Single changes in a minibinder against a DUF2817 protein

The target is a DUF2817 domain-containing protein from Oxalobacteraceae.

Target sequence: MRPLNFLALLTFSITCTSSVFSAAALAAPAHAAAHGHAPAHKNNAPAASNTANARTPCARLTARLQSVTPAMCQNSQLVQSGARSRQGFPILTRQQASTSKKDSVRVLLIGGIHGDELSASSAVFQWMQWLPPADSSPLHWNIVPVLNPDGMLAAKPRRVNANGVDLNRNFPTPRWNVEAQRYWVSKTGRDPRRFPGSSPLSEPESRWLSEEIKRFKPQLIISVHAPFGVLDFDGPVDPPVRFGALRLAPIGVYPGSLGAYSGNQVPVLTIELPSAGRLPDQAEMRRIWQDMLKWIEQNIPSSNQVAMASARPNAH

Starting binder, the first template: MDTSYLSKESREMFEGMEQFYEENPKDRKKIIKAYMRIIRRGIRLDKELRQALFDFLEEVGHP

The two are predicted to dock like this:
């Protein structure tokens, strides 16, 4: 690239930003609001209903997620997974098995890996309202709307978990002990927002998700993030081109990322929403969701197709 | 930042973008938005250059 090419790129960039100004300059100052907390509960009531099991966690999460009502969370069939975050907050999950006669497709949907990407969790809560009916869809859902509740519920929401670890750098990729530290030091300049942890799976949140992946054996992992406003994809099937306004812009993989950890065996689709603090409008949310469901149907093999391929690796 | 994995051309372009950001502190928010727009509009960048730009924007960019 010549200095002239840089100047042309810069001219293009400046012209584009002039067209779309913004509200991005509107930073509201933090209020000095007293933060109340719910009393500690010592007794687990019999969990006759998953709504009861999620009532207190839902109240905390929805107080932070302005587009998610307590009813949306409580009526979403979330249960406590049995795992807790670094600070003891229950990790909530929902499964919806297919009851259709079609071969199943297991899909793991994750939001809130980074606690300051509030729209990623809000989007998962909204999309949970639009799950296809279990009796007419082959999709078997496992849904984690908030993997990093400690980051999200901090007084100022944080990317990292309560131990200062970027969970999306903590998964056990090849040569993690060498490559993750090297990446953090050399490519990030020891940015504390991108700290990979002392060892792979050092964090209860990443450890639980790694175990959940092993148990559930997803055929697709969907990871929701913000604010880059793109699709990213790691995996052995044809990538999507576009969901709604989000276009494919592959970033690659880095040590300890979920994409690097799983992407060689299981497709990992990353949905980067265009704002961390605000959802797209409802029409765009529906377009992204519907385009994704169509792409899954057309491109992700069913459990039976995967089992047949694995049972016959090659007659060579 | 270590950019040794980039081709010579991509490294020169990334270093120019980084330098322009550093040299124009009054315009940094505008520059960040411009660089985000390059990524979103799918301008055909080399994959490694796109990775370097994402890493830079994660370091200096804001939601």
């Amino acid at each position: 690239m010549r200095p002239l090419n840089f100047l042309a790129l810069l001219t293009f960039s400046i012209t584009c930003t002039s067209s779309v100004f913004s509200a991005a300059a509107l930073a509201a100052p933090a209020h000095a609001a007293a933060h109340g907390h719910a009393p500690a509960h010592k007794n687990n009531a019999p969990a006759a209903s998953n709504t009861a099991n999620a009532r207190t966690p839902c109240a905390r999460l929805t107080a932070r997620l302005q587009s998610v009502t307590p009813a949306m969370c409580q009526n979403s069939q979330l249960v406590q997974s049995g795992a807790r975050s670094r600070q003891g907050f229950p990790i909530l999950t929902r499964q919806q098995a297919s009851t259709s006669k079609k071969d199943s497709v297991r899909v793991l949907l994750i939001g809130g890996i980074h606690g300051d990407e509030l729209s990623a969790s809000s989007a998962v809560f909204q999309w949970m309202q639009w799950l296809p009916p279990a009796d007419s869809s082959p999709l078997h859902w496992n849904i984690v709307p908030v993997l990093n509740p400690d980051g999200m519920l901090a007084a100022k929401p944080r990317r990292v978990n309560a131990n200062g670890v970027d969970l999306n750098r903590n998964f056990p990729t090849p040569r993690w002990n060498v490559e993750a530290q090297r990446y953090w030091v050399s490519k990030t300049g020891r940015d504390p927002r991108r700290f990979p942890g002392s060892s792979p799976l050092s964090e209860p949140e990443s450890r639980w998700l790694s175990e959940e992946i092993k148990r559930f054996k997803p055929q697709l992992i969907i990871s929701v993030h913000a604010p880059f406003g793109v699709l990213d994809f790691d995996g052995p099937v044809d990538p999507p081109v576009r969901f709604g306004a989000l276009r494919l812009a592959p970033i690659g993989v880095y040590p300890g990322s979920l994409g690097a950890y799983s992407g060689n065996q299981v497709p990992v689709l990353t949905i980067e929403l265009p704002s961390a603090g605000r959802l797209p409008d409802q029409a765009e949310m529906r377009r992204i969701w519907q385009d994704m469901l169509k792409w899954i149907e057309q491109n992700i093999p069913s459990s039976n197709q995967v089992a047949m391929a694995s049972a016959r690796p090659n007659a060579h | 930042m270590d950019t040794s994995y980039l081709s010579k051309e991509s490294r020169e372009m990334f270093e120019g973008m980084e330098q322009f950001y550093e040299e124009n502190p009054k315009d940094r928010k505008k520059i960040i938005k411009a660089y985000m727009r390059i990524i979103r509009r799918g301008i055909r960048l080399d994959k490694e250059l796109r990775q370097a730009l994402f890493d830079f924007l994660e370091e200096v960019g804001h939601p």

All structures here are computed, and the effects on binding are estimates drawn from them that no experiment has tested.

Problem 1. Binder R40, in helix 2, hydrogen-bonds to the backbone of target P227, F228 and P274 and rests against F228, G229 and P274. What does R40→L do?

Solution. Predicted affinity decreases, and the model finds no reliable placement for the binder. A leucine side chain cannot donate hydrogen bonds, so the likely cost is the loss of arginine's hold on the target backbone.

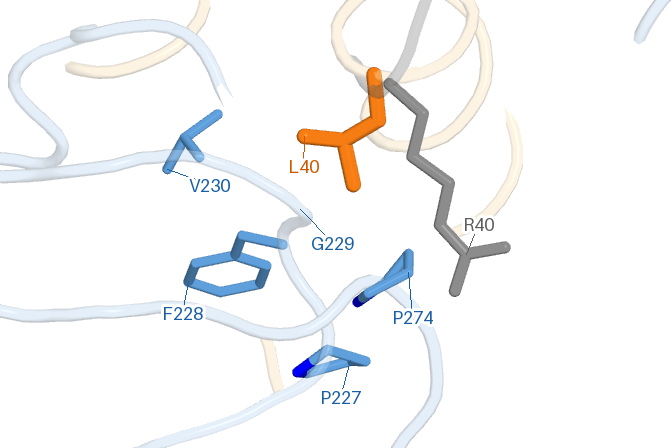
R40→L, with the old side chain in gray, the new one in orange, and target P227, F228, G229, V230 and P274 in blue. Each close-up shows one of several predicted models, with close polar atoms joined by dashes; a bond that most other predictions lack is treated as absent in the text.

Problem 2. Binder E58, in helix 3, forms salt bridges with target R159 and R169, has a backbone hydrogen bond with R193 and lies against R194. How does E58→H fare?

Solution. The variant is a poorer predicted binder, and its position on the target is uncertain. A mostly neutral histidine probably cannot replace a negative charge amid these arginines.

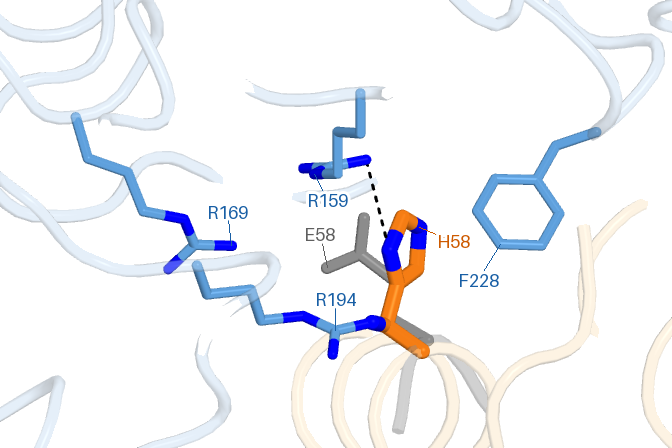
E58→H beside target R159, R169, R194 and F228.

Problem 3. Binder F54, in helix 3, sits against target F228 and I251. What follows from F54→K?

Solution. It scores below the template, with no dependable bound structure. Placing a charge against these nonpolar side chains would mean stripping water from it, a plausible penalty.

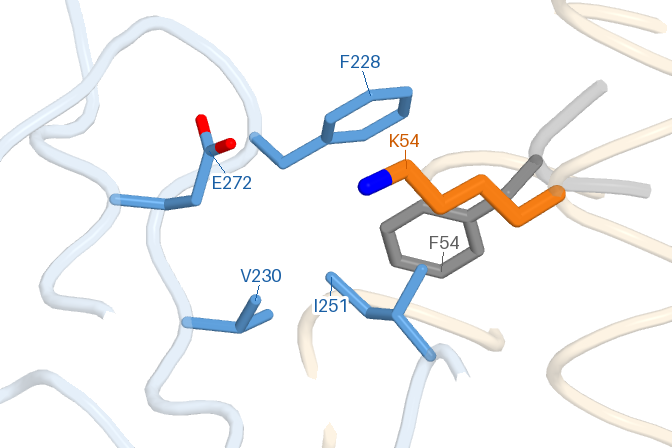
F54→K with target F228, V230, I251 and E272.

Problem 4. The change F54→E puts a negative charge where the binder's ring meets target F228 and I251. What is the effect?

Solution. The modelled interaction gets weaker, and the binder has no settled placement. Since both charges lose, the trouble seems to be charge of either sign on a hydrophobic patch.

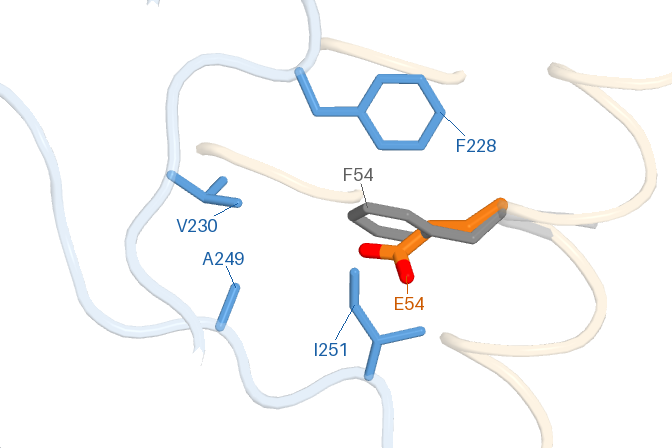
F54→E, laid onto the template's pose, with target F228, V230, A249 and I251.

Problem 5. Binder I38, in helix 2, touches target L9 and F12. How does I38→V, which removes one carbon, compare?

Solution. Predicted affinity is about the same, and the template stays. V38 only grazes target S13, the binder shifts, and binder D55 loses its backbone hydrogen bond with target R194. The exact packing of isoleucine here appears to count for little.

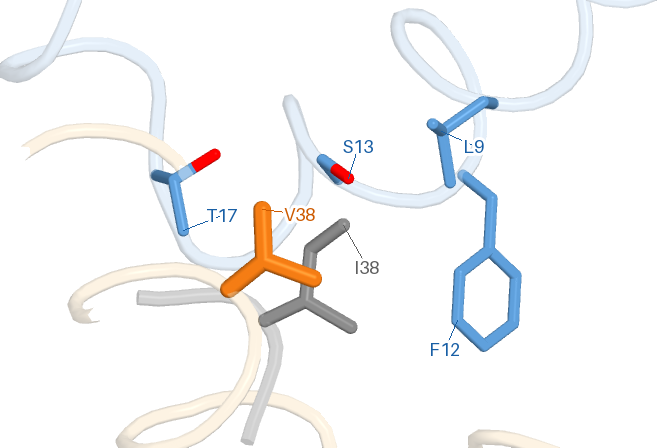
I38→V near target L9, F12, S13 and T17.

Problem 6. Binder E59, in helix 3, makes only glancing contact with target D191 and R194. What happens with E59→S?

Solution. Predicted affinity increases, and this variant becomes the template. S59 hydrogen-bonds to target R194. The binder moves, bringing its R50 against target P250, while its I38 leaves target F12 and its E58 loses the salt bridge to target R169. Serine may help by offering R194 a partner without putting a negative charge near D191.

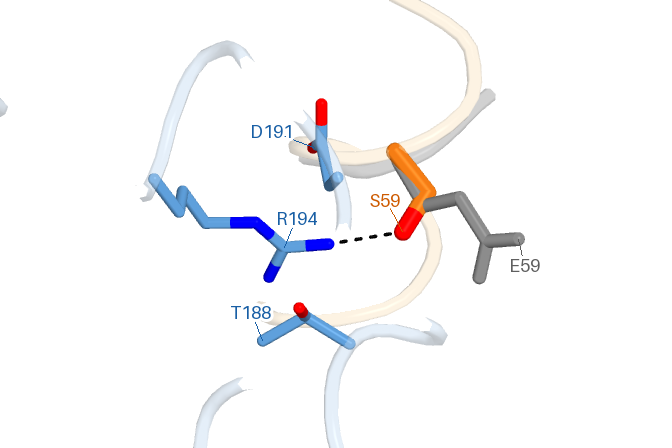
E59→S with target T188, D191 and R194.

Problem 7. In the template carrying S59, binder R40 keeps its hydrogen bonds to the backbone of target P227, F228 and P274, and also touches V230. What does R40→L do in this setting?

Solution. The variant is far less likely to bind, by the model, and cannot be placed with confidence. Losses in both backgrounds suggest that nonpolar bulk is no substitute for arginine's hydrogen bonds.

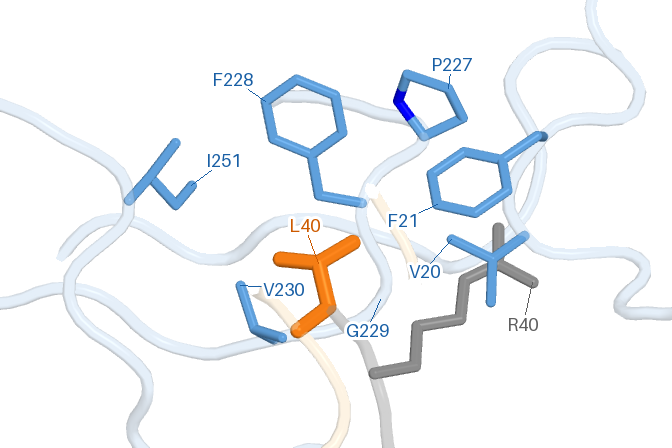
R40→L among target V20, F21, P227, F228, G229, V230 and I251.

Problem 8. Binder R44, in a loop, just brushes target L4. How does R44→W turn out?

Solution. It scores below the template. W44 settles against L4, and in a shifted pose binder I39 meets target I251 and binder Q51 meets target G252 and V253. However, binder D2 loses its backbone hydrogen bond and packing with target S186, and binder Y5 leaves target K187. The added contacts apparently do not repay the rearrangement.

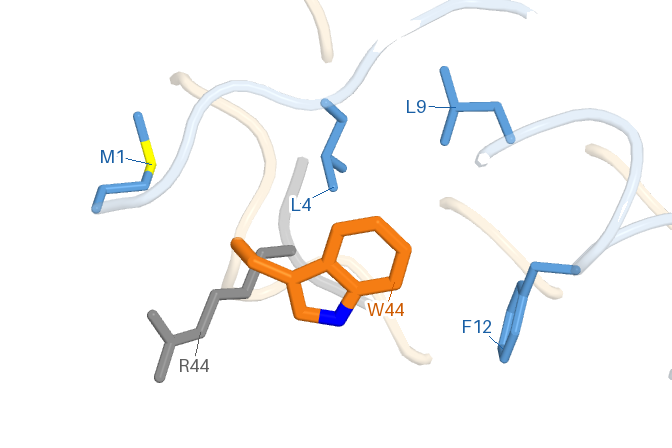
R44→W with target M1, L4, L9 and F12.

Problem 9. The change F54→T sets a small, branched side chain with a hydroxyl where the binder's ring touches target F228 and I251. What results?

Solution. Predicted affinity decreases, and no trustworthy complex emerges. The hydroxyl may be hard to bury against side chains that offer it no hydrogen bond.

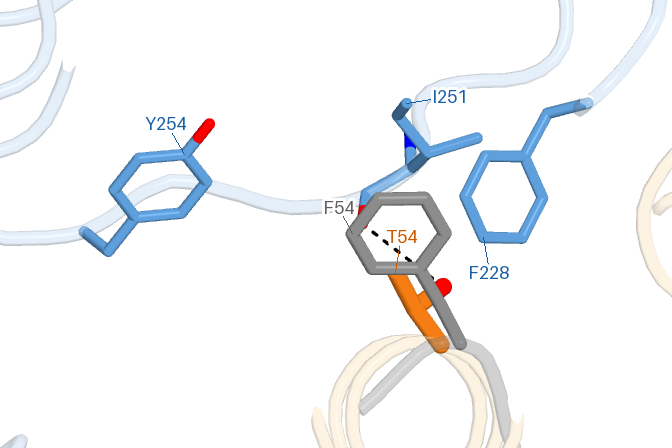
F54→T beside target F228, I251 and Y254.

Problem 10. Binder F54 still rests on target F228 and I251 with S59 present. How does F54→K fare on this template?

Solution. The modelled interaction gets much weaker, leaving the binder's placement unresolved. As in trial 3, a charged group probably clashes with the nonpolar character of the site.

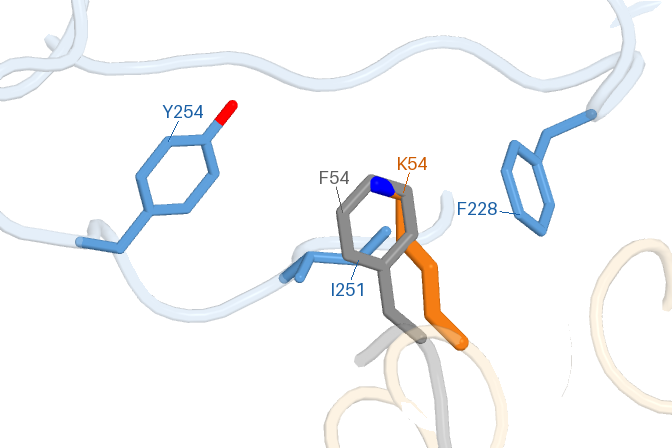
F54→K beside target F228, I251 and Y254.

Problem 11. Binder I38 now lies against target L9 and S13. What is the effect of I38→Q?

Solution. The variant is a poorer predicted binder. Q38 keeps contact with L9, but the pose moves. Binder Q51 and F54 reach target G252 and binder D55 forms a salt bridge with target K187, while binder D2 and Y5 let go of target S186 and K187. Given that valine is tolerated, glutamine's polarity may be the drawback beside this largely hydrophobic target helix.

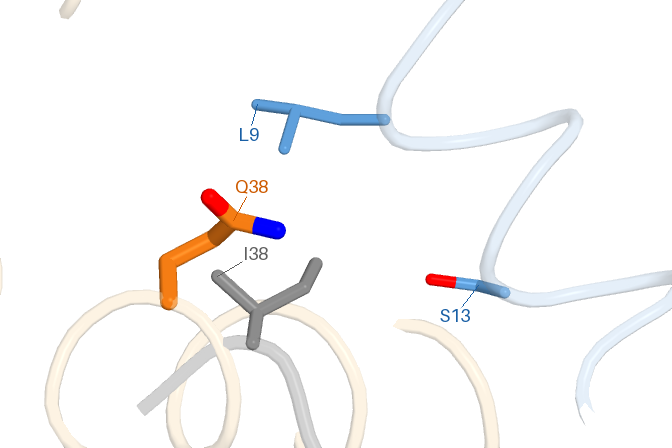
I38→Q with target L9 and S13.

Problem 12. Binder E9, in helix 1, lightly touches target R2, P3 and L4. What comes of E9→I?

Solution. It scores about level with the template and is not kept. I9 has no lasting contact with the target. As the pose shifts, binder M13 leaves target L9, and binder I38 leaves target L9 and S13. Binder position 9 seems to be peripheral to the interface.

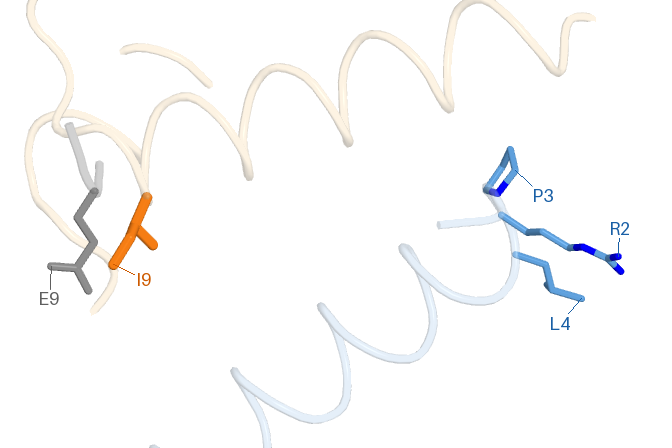
E9→I near target R2, P3 and L4.

Problem 13. The change F54→L replaces the binder's aromatic contact with target F228 and I251 by an aliphatic side chain. How does it compare?

Solution. Predicted affinity decreases sharply, and the model gives no convincing bound arrangement. Hydrophobicity alone is evidently not enough here. Leucine's shape may fit badly, but there are no contacts to show why.

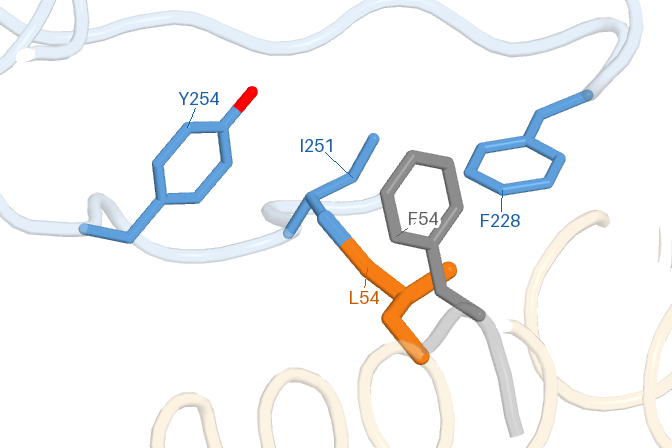
F54→L with target F228, I251 and Y254.

Problem 14. The change F54→V puts a short, branched, nonpolar side chain where the binder's ring meets target F228 and I251. How does it compare?

Solution. The variant is a better predicted binder and becomes the template, carrying V54 with S59. Valine keeps both contacts as the binder shifts, though binder R50 no longer packs against target P250. Threonine has nearly the same shape but is polar, and leucine is nonpolar but branches farther from the backbone. Compact shape and nonpolar character may therefore work together, although the contacts do not explain the advantage over phenylalanine.

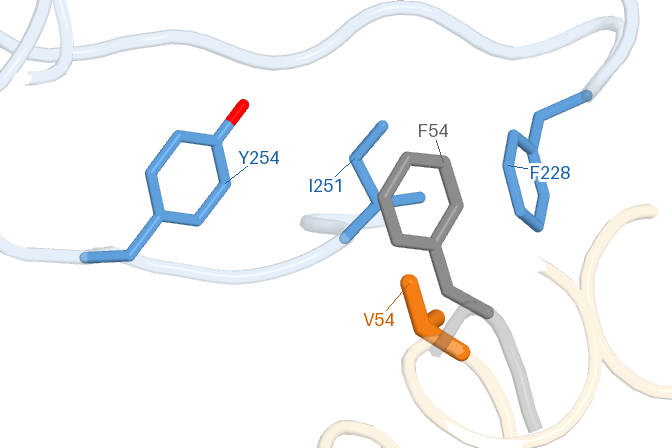
F54→V with target F228, I251 and Y254.

Problem 15. Binder M36, in helix 2, leans on target F228. What does M36→R do?

Solution. The variant scores far below the template, with no reliable docking position. Binder V54 and L57 also contact target F228, so arginine probably pushes a charge into a hydrophobic cluster.

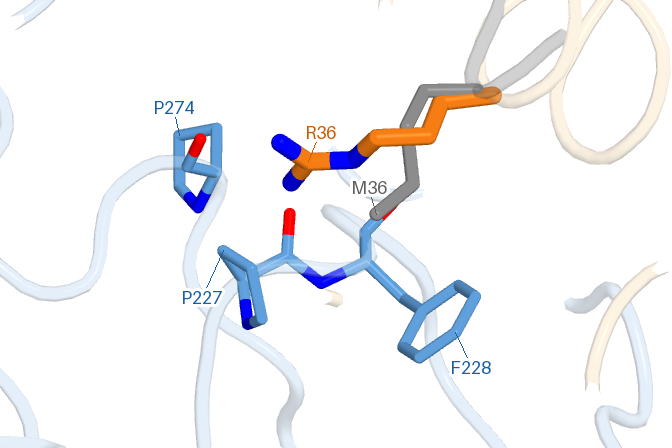
M36→R, laid onto the template's pose, with target P227, F228 and P274.

Problem 16. Binder H62, in the C-terminal loop, rests against target P227. What happens with H62→V?

Solution. The modelled interaction gets stronger, and the change is kept. V62 touches both target P227 and F228 and makes a backbone hydrogen bond with target R193. Binder M36 gains contact with target P227, and binder R50 with target P250 and I251. Binder D2 stops packing against target S186, and binder S59 loses its hydrogen bond to target R194. Valine plausibly extends the nonpolar cluster around F228.

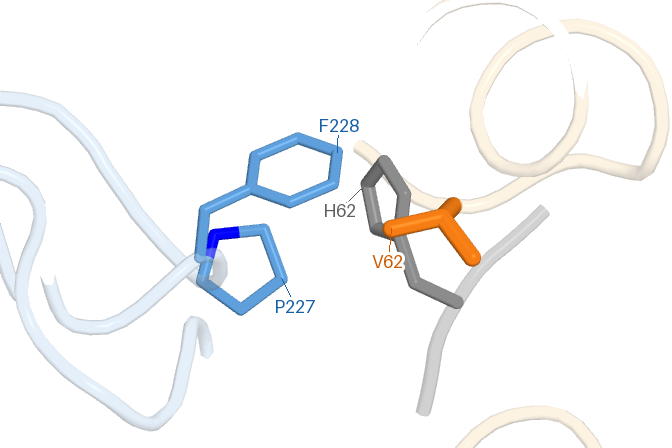
H62→V with target P227 and F228.

The best design of the series combines E59→S, F54→V and H62→V. It is a far better predicted binder than the start, and its interface is modelled with confidence.

Final sequence: MDTSYLSKESREMFEGMEQFYEENPKDRKKIIKAYMRIIRRGIRLDKELRQALVDFLESVGVP

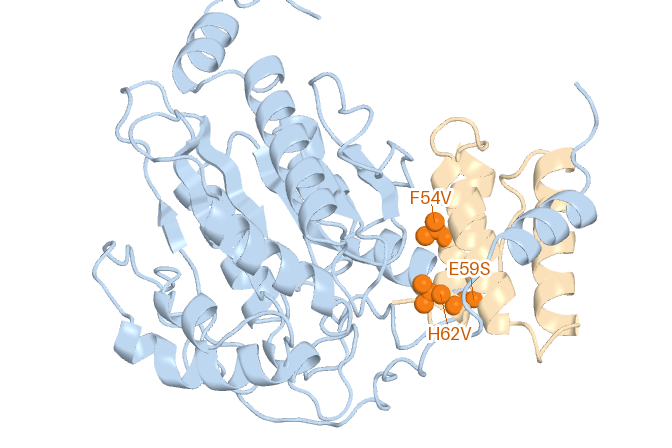
The whole final complex, with the target in pale blue, the binder in pale orange and the side chains that differ from the start as orange spheres.

What does this target want from a binder? The predictions favor a nonpolar cluster around target F228 and nearby P227 and I251, supplied by binder M36, I39, V54, L57 and V62. At binder position 54, valine ranks first and phenylalanine next, and at 62 valine outranks histidine. Binder M13, M17, F20, A34 and Y35 cover the target's N-terminal helix, and binder I43 and R50 hydrogen-bond to the backbone of target L248 and P250, though no trial tests these positions.

The predictions also favor two polar anchors on the binder: arginine at 40, bonding to the backbone of target P227, F228 and P274, and glutamate at 58, pairing with target R159, R169 and R194. Serine is preferred to glutamate at binder position 59, and either isoleucine or valine serves at 38. The changes to avoid, by the model, are leucine at 40, histidine at 58, arginine at 36, glutamine at 38, tryptophan at 44, and a charged residue, threonine or leucine at 54.